The target was an acyl carrier protein from Actinomycetes.

Target sequence: MTSPHTVEHTVLTVLSQILATTADDLRANPVLANYEWDSYSSLEALAQLESDLGIRFDLRAFNAASTVDDVIALAA

Starting antibody Fv, each chain numbered sequentially: VH: QVQLQQSGAELVKPGASVKLSCTPSGFSVTDYDMQWVKQRPEQGLEWIGRIDVGKNVTKYDPKFQGKATITADTSSNTAYLQLSSLTSEDTAVYYCASMKIDIEDLIIEDYWGQGTTVTVSS VL: DIEMTQSPSSLGVSVGEKVTMSCKSSQNLFQSVLKKNFLAWYQQKPGQSPKLLIYWASTRASGVPDRFTGTGSGTDFTLTISSVKAEDLAVYYCQQFYSGILTFGAGTKLELK

Predicted starting complex, target first:
């Protein structure tokens, strides 16, 4: 069972790599539209997070995510 | 009916810059990734880059960083490719294309312009 | 960078023959969760703009005849034309779209003979 802080850590790690930023920056500025968040990067994030966390996202809900916190919540 | 209309042919001198345009009809530039592709005479396709106009996200093949600048103007519904410091190696047909990956159903749609010929005089 | 290698560079075939061409990626294009390969095939007929033929390695784009089949996974991909028609004279390009920076292969030119 993946702990809440392990989920948060994994999401921040994956998103920081894909969006070319840091976990601290994502915490401070969590709106995904402020980064290079498009159909390619979001699909890459989906694939990496499902692999790393061993989960399946609801694709409609993932597509609607607008913040880092939205992604963390969908992964819990 | 979807079409991508590209600007007319360009004859330019070495060292100059040129700005090519691509205007979709039937959809907004904000609805798709707008891509640019180079094809030298009798050669293959080279991907230059793409812009997600709605998110203002631009990506380039590393070979074109510093050569190409991709922009868009939502008020004119037009995407642009600017090429700088032109040389004979820039003589080519330049295509714009629109592409969209729908993350919900994973359908991909594409449309291509007719191409714009750029000739750099020697 | 992901390199895309196509072979052969050209093929001569007769109408009605089966044609197979290869595309090889320097990096694995398969996403195991999505069960999709981030690989597309494009057709460019003489004097025309390119046209998307196949995406996700094996899904035909709208309007593409069923004689065109994409197969393969990971790093090795194949485009097959089961019975070549005269209108299939074109250059065929594979393209990876895995990383948001896209790469075309050099192309396979199909010539009728």
């Amino acid at each position: 069972m993946t702990s809440p802080h392990t989920v948060e850590h994994t999401v921040l790690t994956v998103l920081s790599q894909i969006l070319a930023t840091t976990a601290d920056d994502l915490r401070a500025n969590p709106v995904l539209a402020n980064y290079e968040w498009d159909s390619y990067s979001s699909l890459e994030a989906l694939a990496q997070l499902e692999s790393d966390l061993g989960i399946r996202f609801d694709l409609r809900a993932f597509n609607a995510a607008s913040t880092v916190d939205d992604v963390i919540a969908l992964a819990a | 009916q979807v079409q991508l209309q590209q600007s007319g042919a360009e004859l330019v001198k070495p060292g100059a810059s040129v700005k090519l345009s691509c205007t979709p009809s039937g959809f907004s530039v904000t609805d798709y990734d707008m891509q640019w592709v180079k094809q030298r005479p009798e050669q293959g396709l080279e991907w230059i880059g793409r812009i997600d106009v709605g998110k203002n996200v631009t990506k380039y093949d590393p070979k074109f960083q510093g050569k190409a600048t991709i922009t868009a103007d939502t008020s004119s519904n037009t995407a642009y490719l600017q090429l700088s410091s032109l040389t004979s190696e820039d003589t080519a047909v330049y295509y714009c294309a629109s592409m969209k990956i729908d993350i919900e159903d994973l359908i991909i749609e594409d449309y291509w312009g007719q191409g714009t010929t750029v000739t750099v005089s020697s | 960078d992901i390199e895309m290698t196509q072979s052969p560079s050209s093929l001569g075939v007769s109408v009605g023959e089966k044609v197979t061409m290869s595309c090889k990626s320097s990096q694995n294009l398969f996403q195991s969760v999505l069960k999709k390969n981030f690989l597309a095939w494009y057709q460019q007929k003489p004097g025309q703009s390119p046209k998307l033929l196949i995406y996700w390695a094996s899904t035909r784009a709208s309007g593409v005849p069923d004689r065109f089949t994409g197969t393969g996974s990971g790093t090795d991909f194949t485009l097959t034309i089961s019975s070549v028609k005269a209108e299939d004279l074109a250059v065929y390009y594979c393209q990876q779209f895995y990383s948001g920076i896209l790469t075309f292969g050099a192309g396979t030119k199909l010539e009728l003979k």

All structures and binding effects described here were computed and should not be taken as laboratory observations.

## Round 1: light 98 and 102

The first mutations were light p.Tyr98Phe + p.Leu102Tyr, in CDR-L3. Tyr98 had no stable target contact, while Leu102 lay against target Tyr40. Predicted binding improved greatly, and the variant became the running best.

Phe98 remained uninvolved, but Tyr102 both packed and hydrogen-bonded with target Tyr40. Light Phe38 also met that ring, and heavy Asp33 and Asp52 gained hydrogen bonds to target Ser39. Tyrosine's ring and hydroxyl plausibly suited this site, although neither mutation was tested alone.

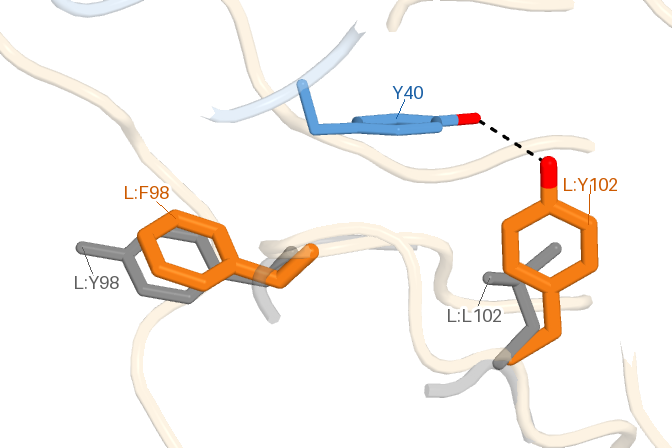
Light p.Tyr98Phe + p.Leu102Tyr near target Tyr40, with the old binder overlaid on the new pose, old side chains gray, new ones orange and target residues blue. In every panel, a dashed line is a polar contact in that particular model; the description keeps to bonds found in a majority of the models.

## Round 2: light 33 and 34

Light p.Val33Ile + p.Leu34Ile altered CDR-L1, where Val33 touched target Ala47 and Gln48, and Leu34 touched target Leu43 and Ala47. The computed verdict was worse binding.

Ile33 kept both contacts, but Ile34 lost target Ala47. Isoleucine branches nearer the backbone than leucine and may have fitted this helix less well.

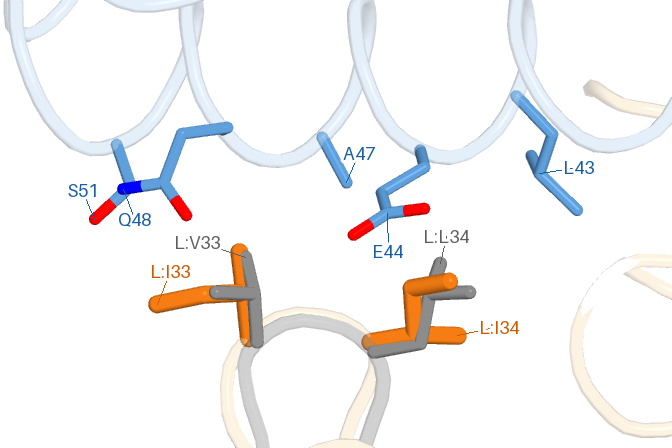
Light p.Val33Ile + p.Leu34Ile beside target Leu43, Ala47 and Gln48.

## Round 3: heavy 52 and 101

Heavy p.Asp52Gln + p.Ile101Gln changed two loops. Asp52, in CDR-H2, rested against target Asp38 and hydrogen-bonded to Ser39, including its backbone; Ile101, in CDR-H3, touched target Tyr40. Adding these mutations was expected to make binding much weaker.

No reliable pose emerged. Losing either a charged hydrogen-bond acceptor or a nonpolar contact could have been responsible.

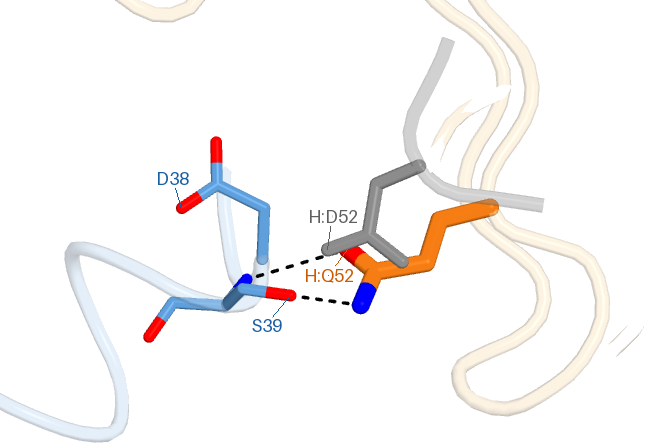
Heavy p.Asp52Gln near target Asp38 and Ser39.

## Round 4: heavy 52

Heavy p.Asp52Met changed the partner of target Asp38 and Ser39 on its own. The model estimated that it sharply diminished binding.

The complex could not be placed with certainty. Methionine accepts hydrogen bonds poorly, so this result and the previous one were consistent with target Ser39 favoring a carboxylate.

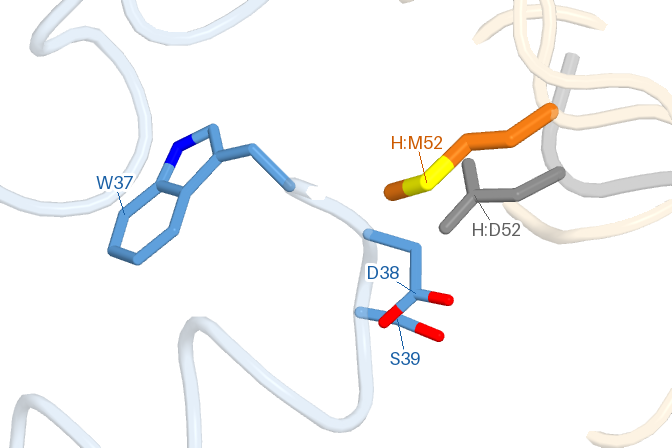
Heavy p.Asp52Met near target Trp37, Asp38 and Ser39.

## Round 5: heavy 59 and light 99

Heavy p.Lys59Gln + light p.Ser99Tyr replaced a CDR-H2 lysine that formed salt bridges with target Glu36 and Asp38, and a serine that grazed target Tyr40. The pair was predicted to weaken binding severely.

The binder's position became uncertain. Glutamine cannot supply the positive charge that complemented the acidic loop, though the bulky tyrosine may also have interfered.

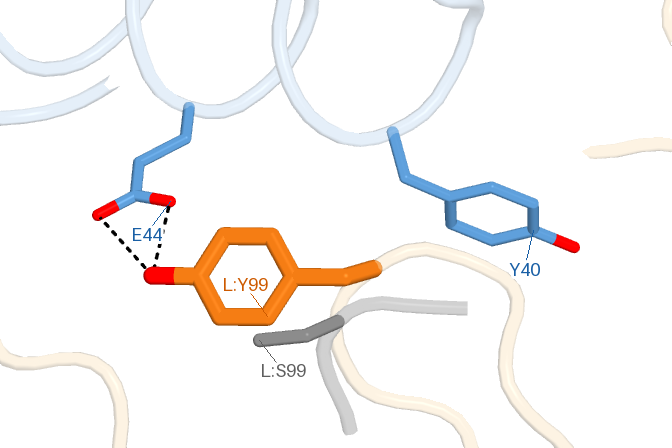
Light p.Ser99Tyr near target Tyr40 and Glu44.

## Round 6: light 97

Light p.Phe97Leu replaced a CDR-L3 ring that lay against target Tyr40. Modelled binding deteriorated greatly.

No dependable arrangement was found. Leucine is hydrophobic but smaller and not flat, suggesting that aromatic shape mattered, either against the target or in supporting the loop.

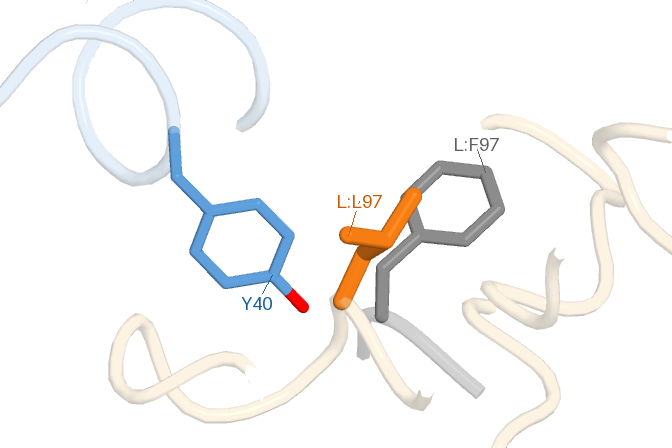
Light p.Phe97Leu beside target Tyr40.

## Round 7: light 100

Light p.Gly100Arg added a long side chain where glycine had only brushed target Tyr40. The predicted verdict was far worse binding.

Arg100 formed salt bridges with target Glu36 and Asp38, touched Tyr40 and hydrogen-bonded to Ser41. However, heavy Asp33 lost its bond to target Ser39, and heavy Arg50 left target Tyr40. The newcomer may have crowded existing partners or strained a loop that needed glycine.

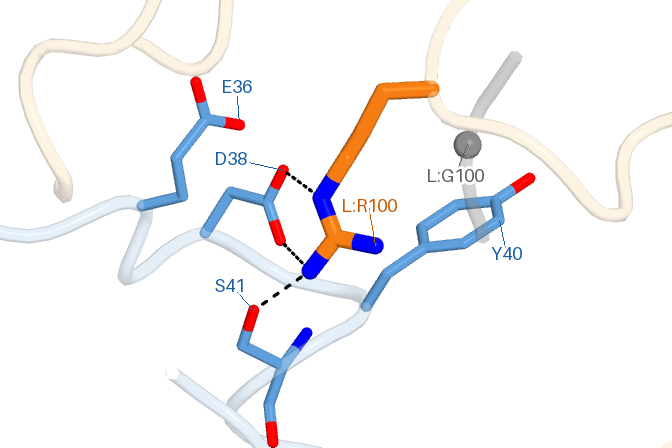
Light p.Gly100Arg among target Glu36, Asp38, Tyr40 and Ser41.

## Round 8: light 99

Light p.Ser99Asp put a negative charge on a residue in marginal contact with target Tyr40. It was expected to leave binding about the same, and it was not kept.

Asp99 sat near the similarly charged target Glu44. Water may have screened the repulsion at this peripheral position.

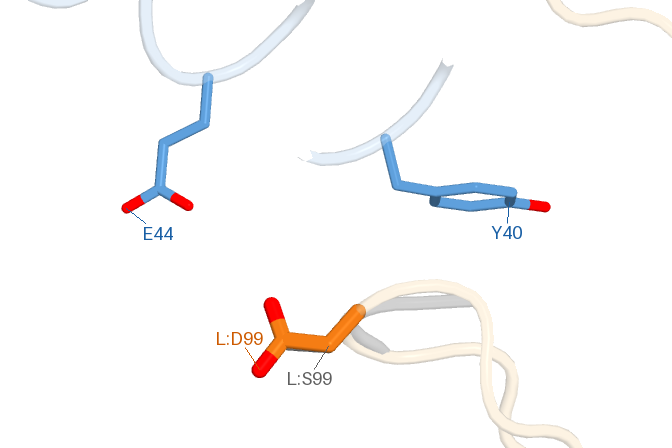
Light p.Ser99Asp near target Tyr40 and Glu44.

## Round 9: heavy 106 and light 34

Heavy p.Leu106Gly + light p.Leu34Gln removed two leucines that touched target Leu43; Leu34 also reached target Ala47. By the model's estimate, binding fell steeply.

The pose was left unresolved. Polar glutamine may have suited the hydrophobic patch poorly, or glycine may have loosened CDR-H3.

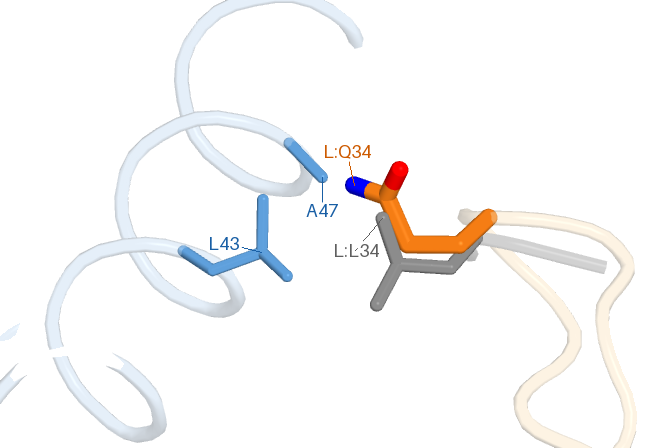
Light p.Leu34Gln near target Leu43 and Ala47, with the variant overlaid on the earlier design's pose.

## Round 10: light 31 and 102

Light p.Gln31Asn + p.Tyr102Met shortened a CDR-L1 residue that skimmed target Glu44 and replaced the tyrosine hydrogen-bonded to target Tyr40. Together they were predicted to weaken binding greatly.

No trustworthy complex resulted. Methionine lacks both ring and hydroxyl, a plausible cause, but Asn31 could have contributed.

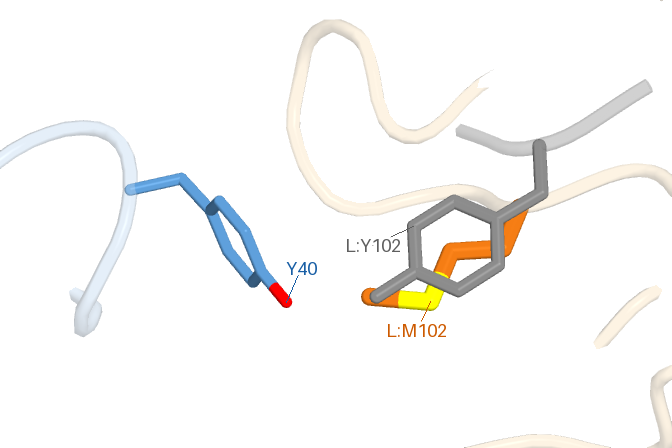
Light p.Tyr102Met beside target Tyr40.

## Round 11: heavy 103

Heavy p.Ile103Glu changed a CDR-H3 residue nestled against target Leu43, Leu46 and Leu59. Computed binding improved, making this the running best.

Glu103 gave up target Leu59, retained the other two leucines and hydrogen-bonded to target Asn63. Glutamate probably suited the patch's border because its carbon stem could pack while its tip reached a polar partner.

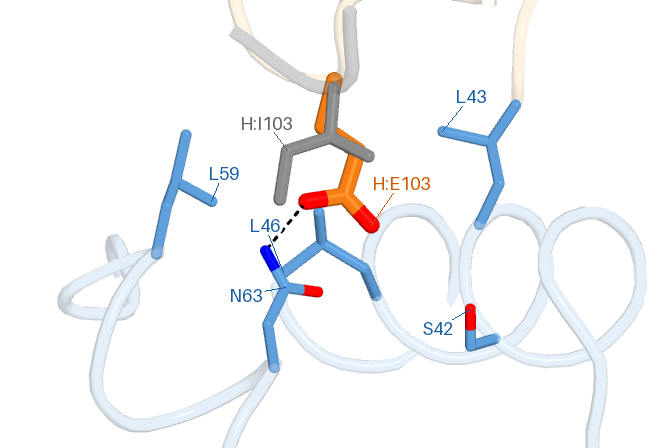
Heavy p.Ile103Glu among target Ser42, Leu43, Leu46, Leu59 and Asn63.

## Round 12: heavy 104 and light 38

Heavy p.Glu104Ala + light p.Phe38Ala trimmed a glutamate that lightly touched target Leu59 and a ring that rested on target Tyr40. The modelled verdict was worse binding.

Neither alanine held a contact, and the binder shifted. Light Gln31 and Val33 gained packing against target Leu43, but heavy Asp33 and Asp52 lost hydrogen bonds to target Ser39. The missing ring may have helped hold the original orientation.

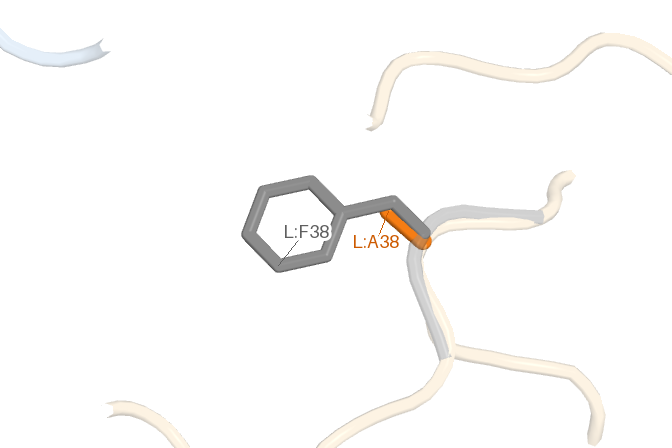
Light p.Phe38Ala, with the old binder overlaid on the new pose and no target residue near enough to draw.

## Round 13: heavy 55 and light 100

Heavy p.Lys55Gly + light p.Gly100Lys involved a lysine lying against target Trp37 and Asp38, and the glycine near target Tyr40. These mutations were expected to make binding far weaker.

Gly55 scarcely reached the target. Lys100 formed salt bridges with target Glu36 and Asp38, but the contacts lost in round 7 vanished again, as did the bridge from heavy Lys59 to target Asp38. Despite some new hydrogen bonds, a long cation here again appeared to displace established partners, although Gly55 may have shared responsibility.

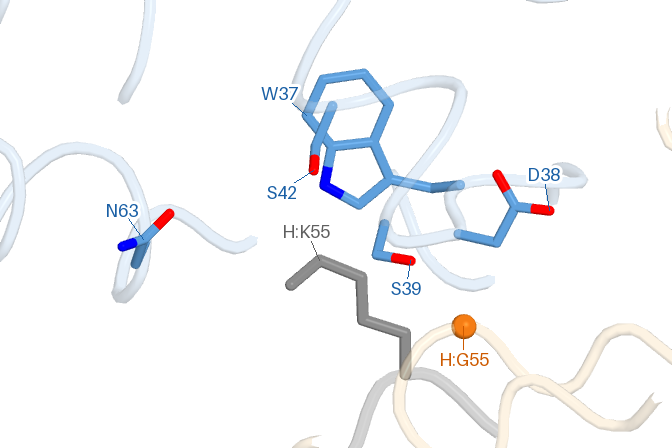
Heavy p.Lys55Gly near target Trp37, Asp38, Ser39 and Asn63.

## Round 14: heavy 52 and 106

Heavy p.Asp52Glu + p.Leu106Lys lengthened the acid beside target Asp38 and Ser39 and replaced a leucine touching target Leu43. The model estimated that the pair boosted binding, and it became the running best.

Glu52 packed against target Ser39 and hydrogen-bonded to its side chain and backbone, despite the nearby charge of target Asp38. Lys106 made no lasting contact. Heavy Glu104 gained a salt bridge with target Arg60, and light Gln31 and Val33 engaged target Leu43, while heavy Asp33, Lys55 and Lys59 each lost an interaction. Keeping a carboxylate probably preserved the serine anchor, but the gain could not be assigned to either mutation.

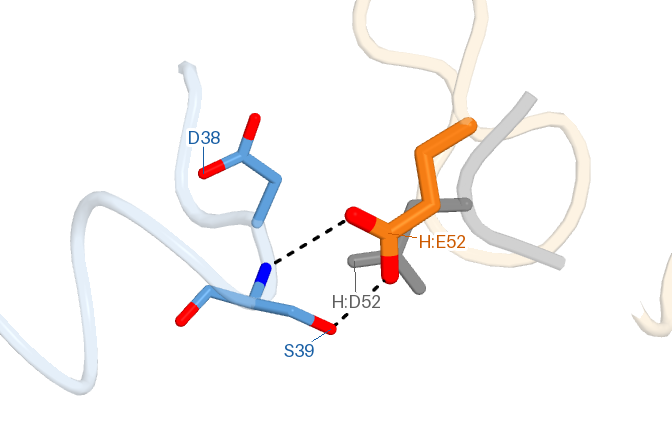
Heavy p.Asp52Glu beside target Asp38 and Ser39.

## Round 15: heavy 52 and light 102

Heavy p.Glu52Asp + light p.Tyr102Phe shortened the acid bonded to target Ser39 and removed the hydroxyl bonded to target Tyr40. The combination was predicted to weaken binding greatly.

Asp52 still bonded to target Ser39, whereas Phe102 offered only packing. The pose moved, separating heavy Glu103 from target Leu43 and heavy Glu104 from target Arg60. Since Asp52 had served earlier designs, the missing hydroxyl was a likely, though unisolated, cause.

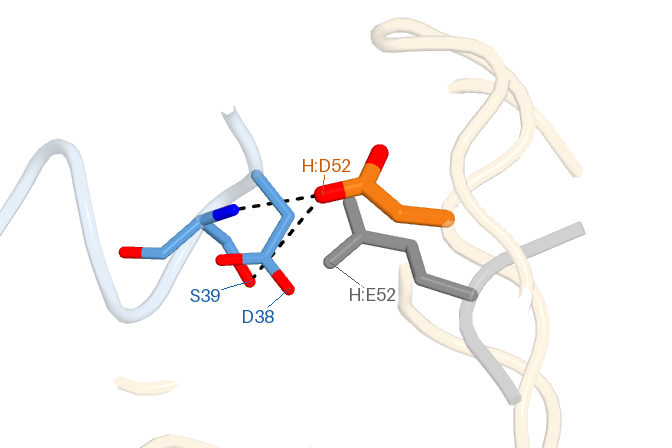
Heavy p.Glu52Asp beside target Asp38 and Ser39.

## The resulting design

The best design overall came from round 14 and carried heavy p.Asp52Glu + p.Ile103Glu + p.Leu106Lys and light p.Tyr98Phe + p.Leu102Tyr. It had a confidently modelled interface and far better predicted binding than the starting antibody.

Final sequence: VH: QVQLQQSGAELVKPGASVKLSCTPSGFSVTDYDMQWVKQRPEQGLEWIGRIEVGKNVTKYDPKFQGKATITADTSSNTAYLQLSSLTSEDTAVYYCASMKIDEEDKIIEDYWGQGTTVTVSS VL: DIEMTQSPSSLGVSVGEKVTMSCKSSQNLFQSVLKKNFLAWYQQKPGQSPKLLIYWASTRASGVPDRFTGTGSGTDFTLTISSVKAEDLAVYYCQQFFSGIYTFGAGTKLELK

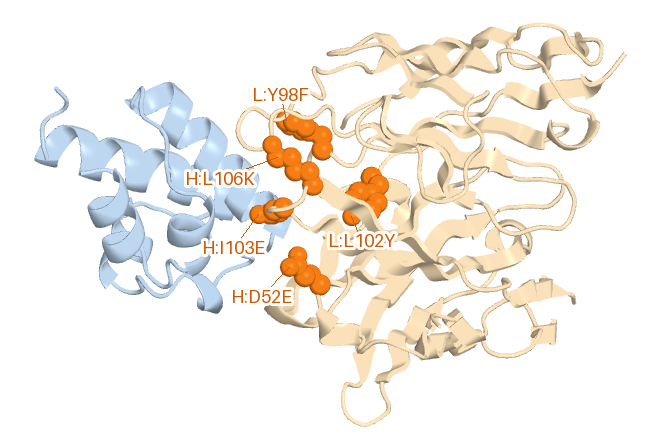
The whole final complex, with the target pale blue, the binder pale orange and side chains differing from the start as orange spheres.

## What the predictions favored

Around target Tyr40, the predictions favored aromatic residues: tyrosine at light 102 and phenylalanine at light 38 and 97, although Phe97 was not among the final direct contacts. Target Ser39 was best served by a carboxylate at heavy 52, and the acidic target Glu36 and Asp38 by heavy Lys59 and Arg50.

The hydrophobic patch of target Leu43, Leu46 and Ala47 suited light Val33 and Leu34. At its border, light Gln31 bonded to the target backbone, while glutamates at heavy 103 and 104 reached target Asn63 and Arg60.

The predictions argued against uncharged residues at heavy 52, loss of the rings or hydroxyl around target Tyr40, and long cations at light 100, whose new salt bridges came at the expense of existing contacts.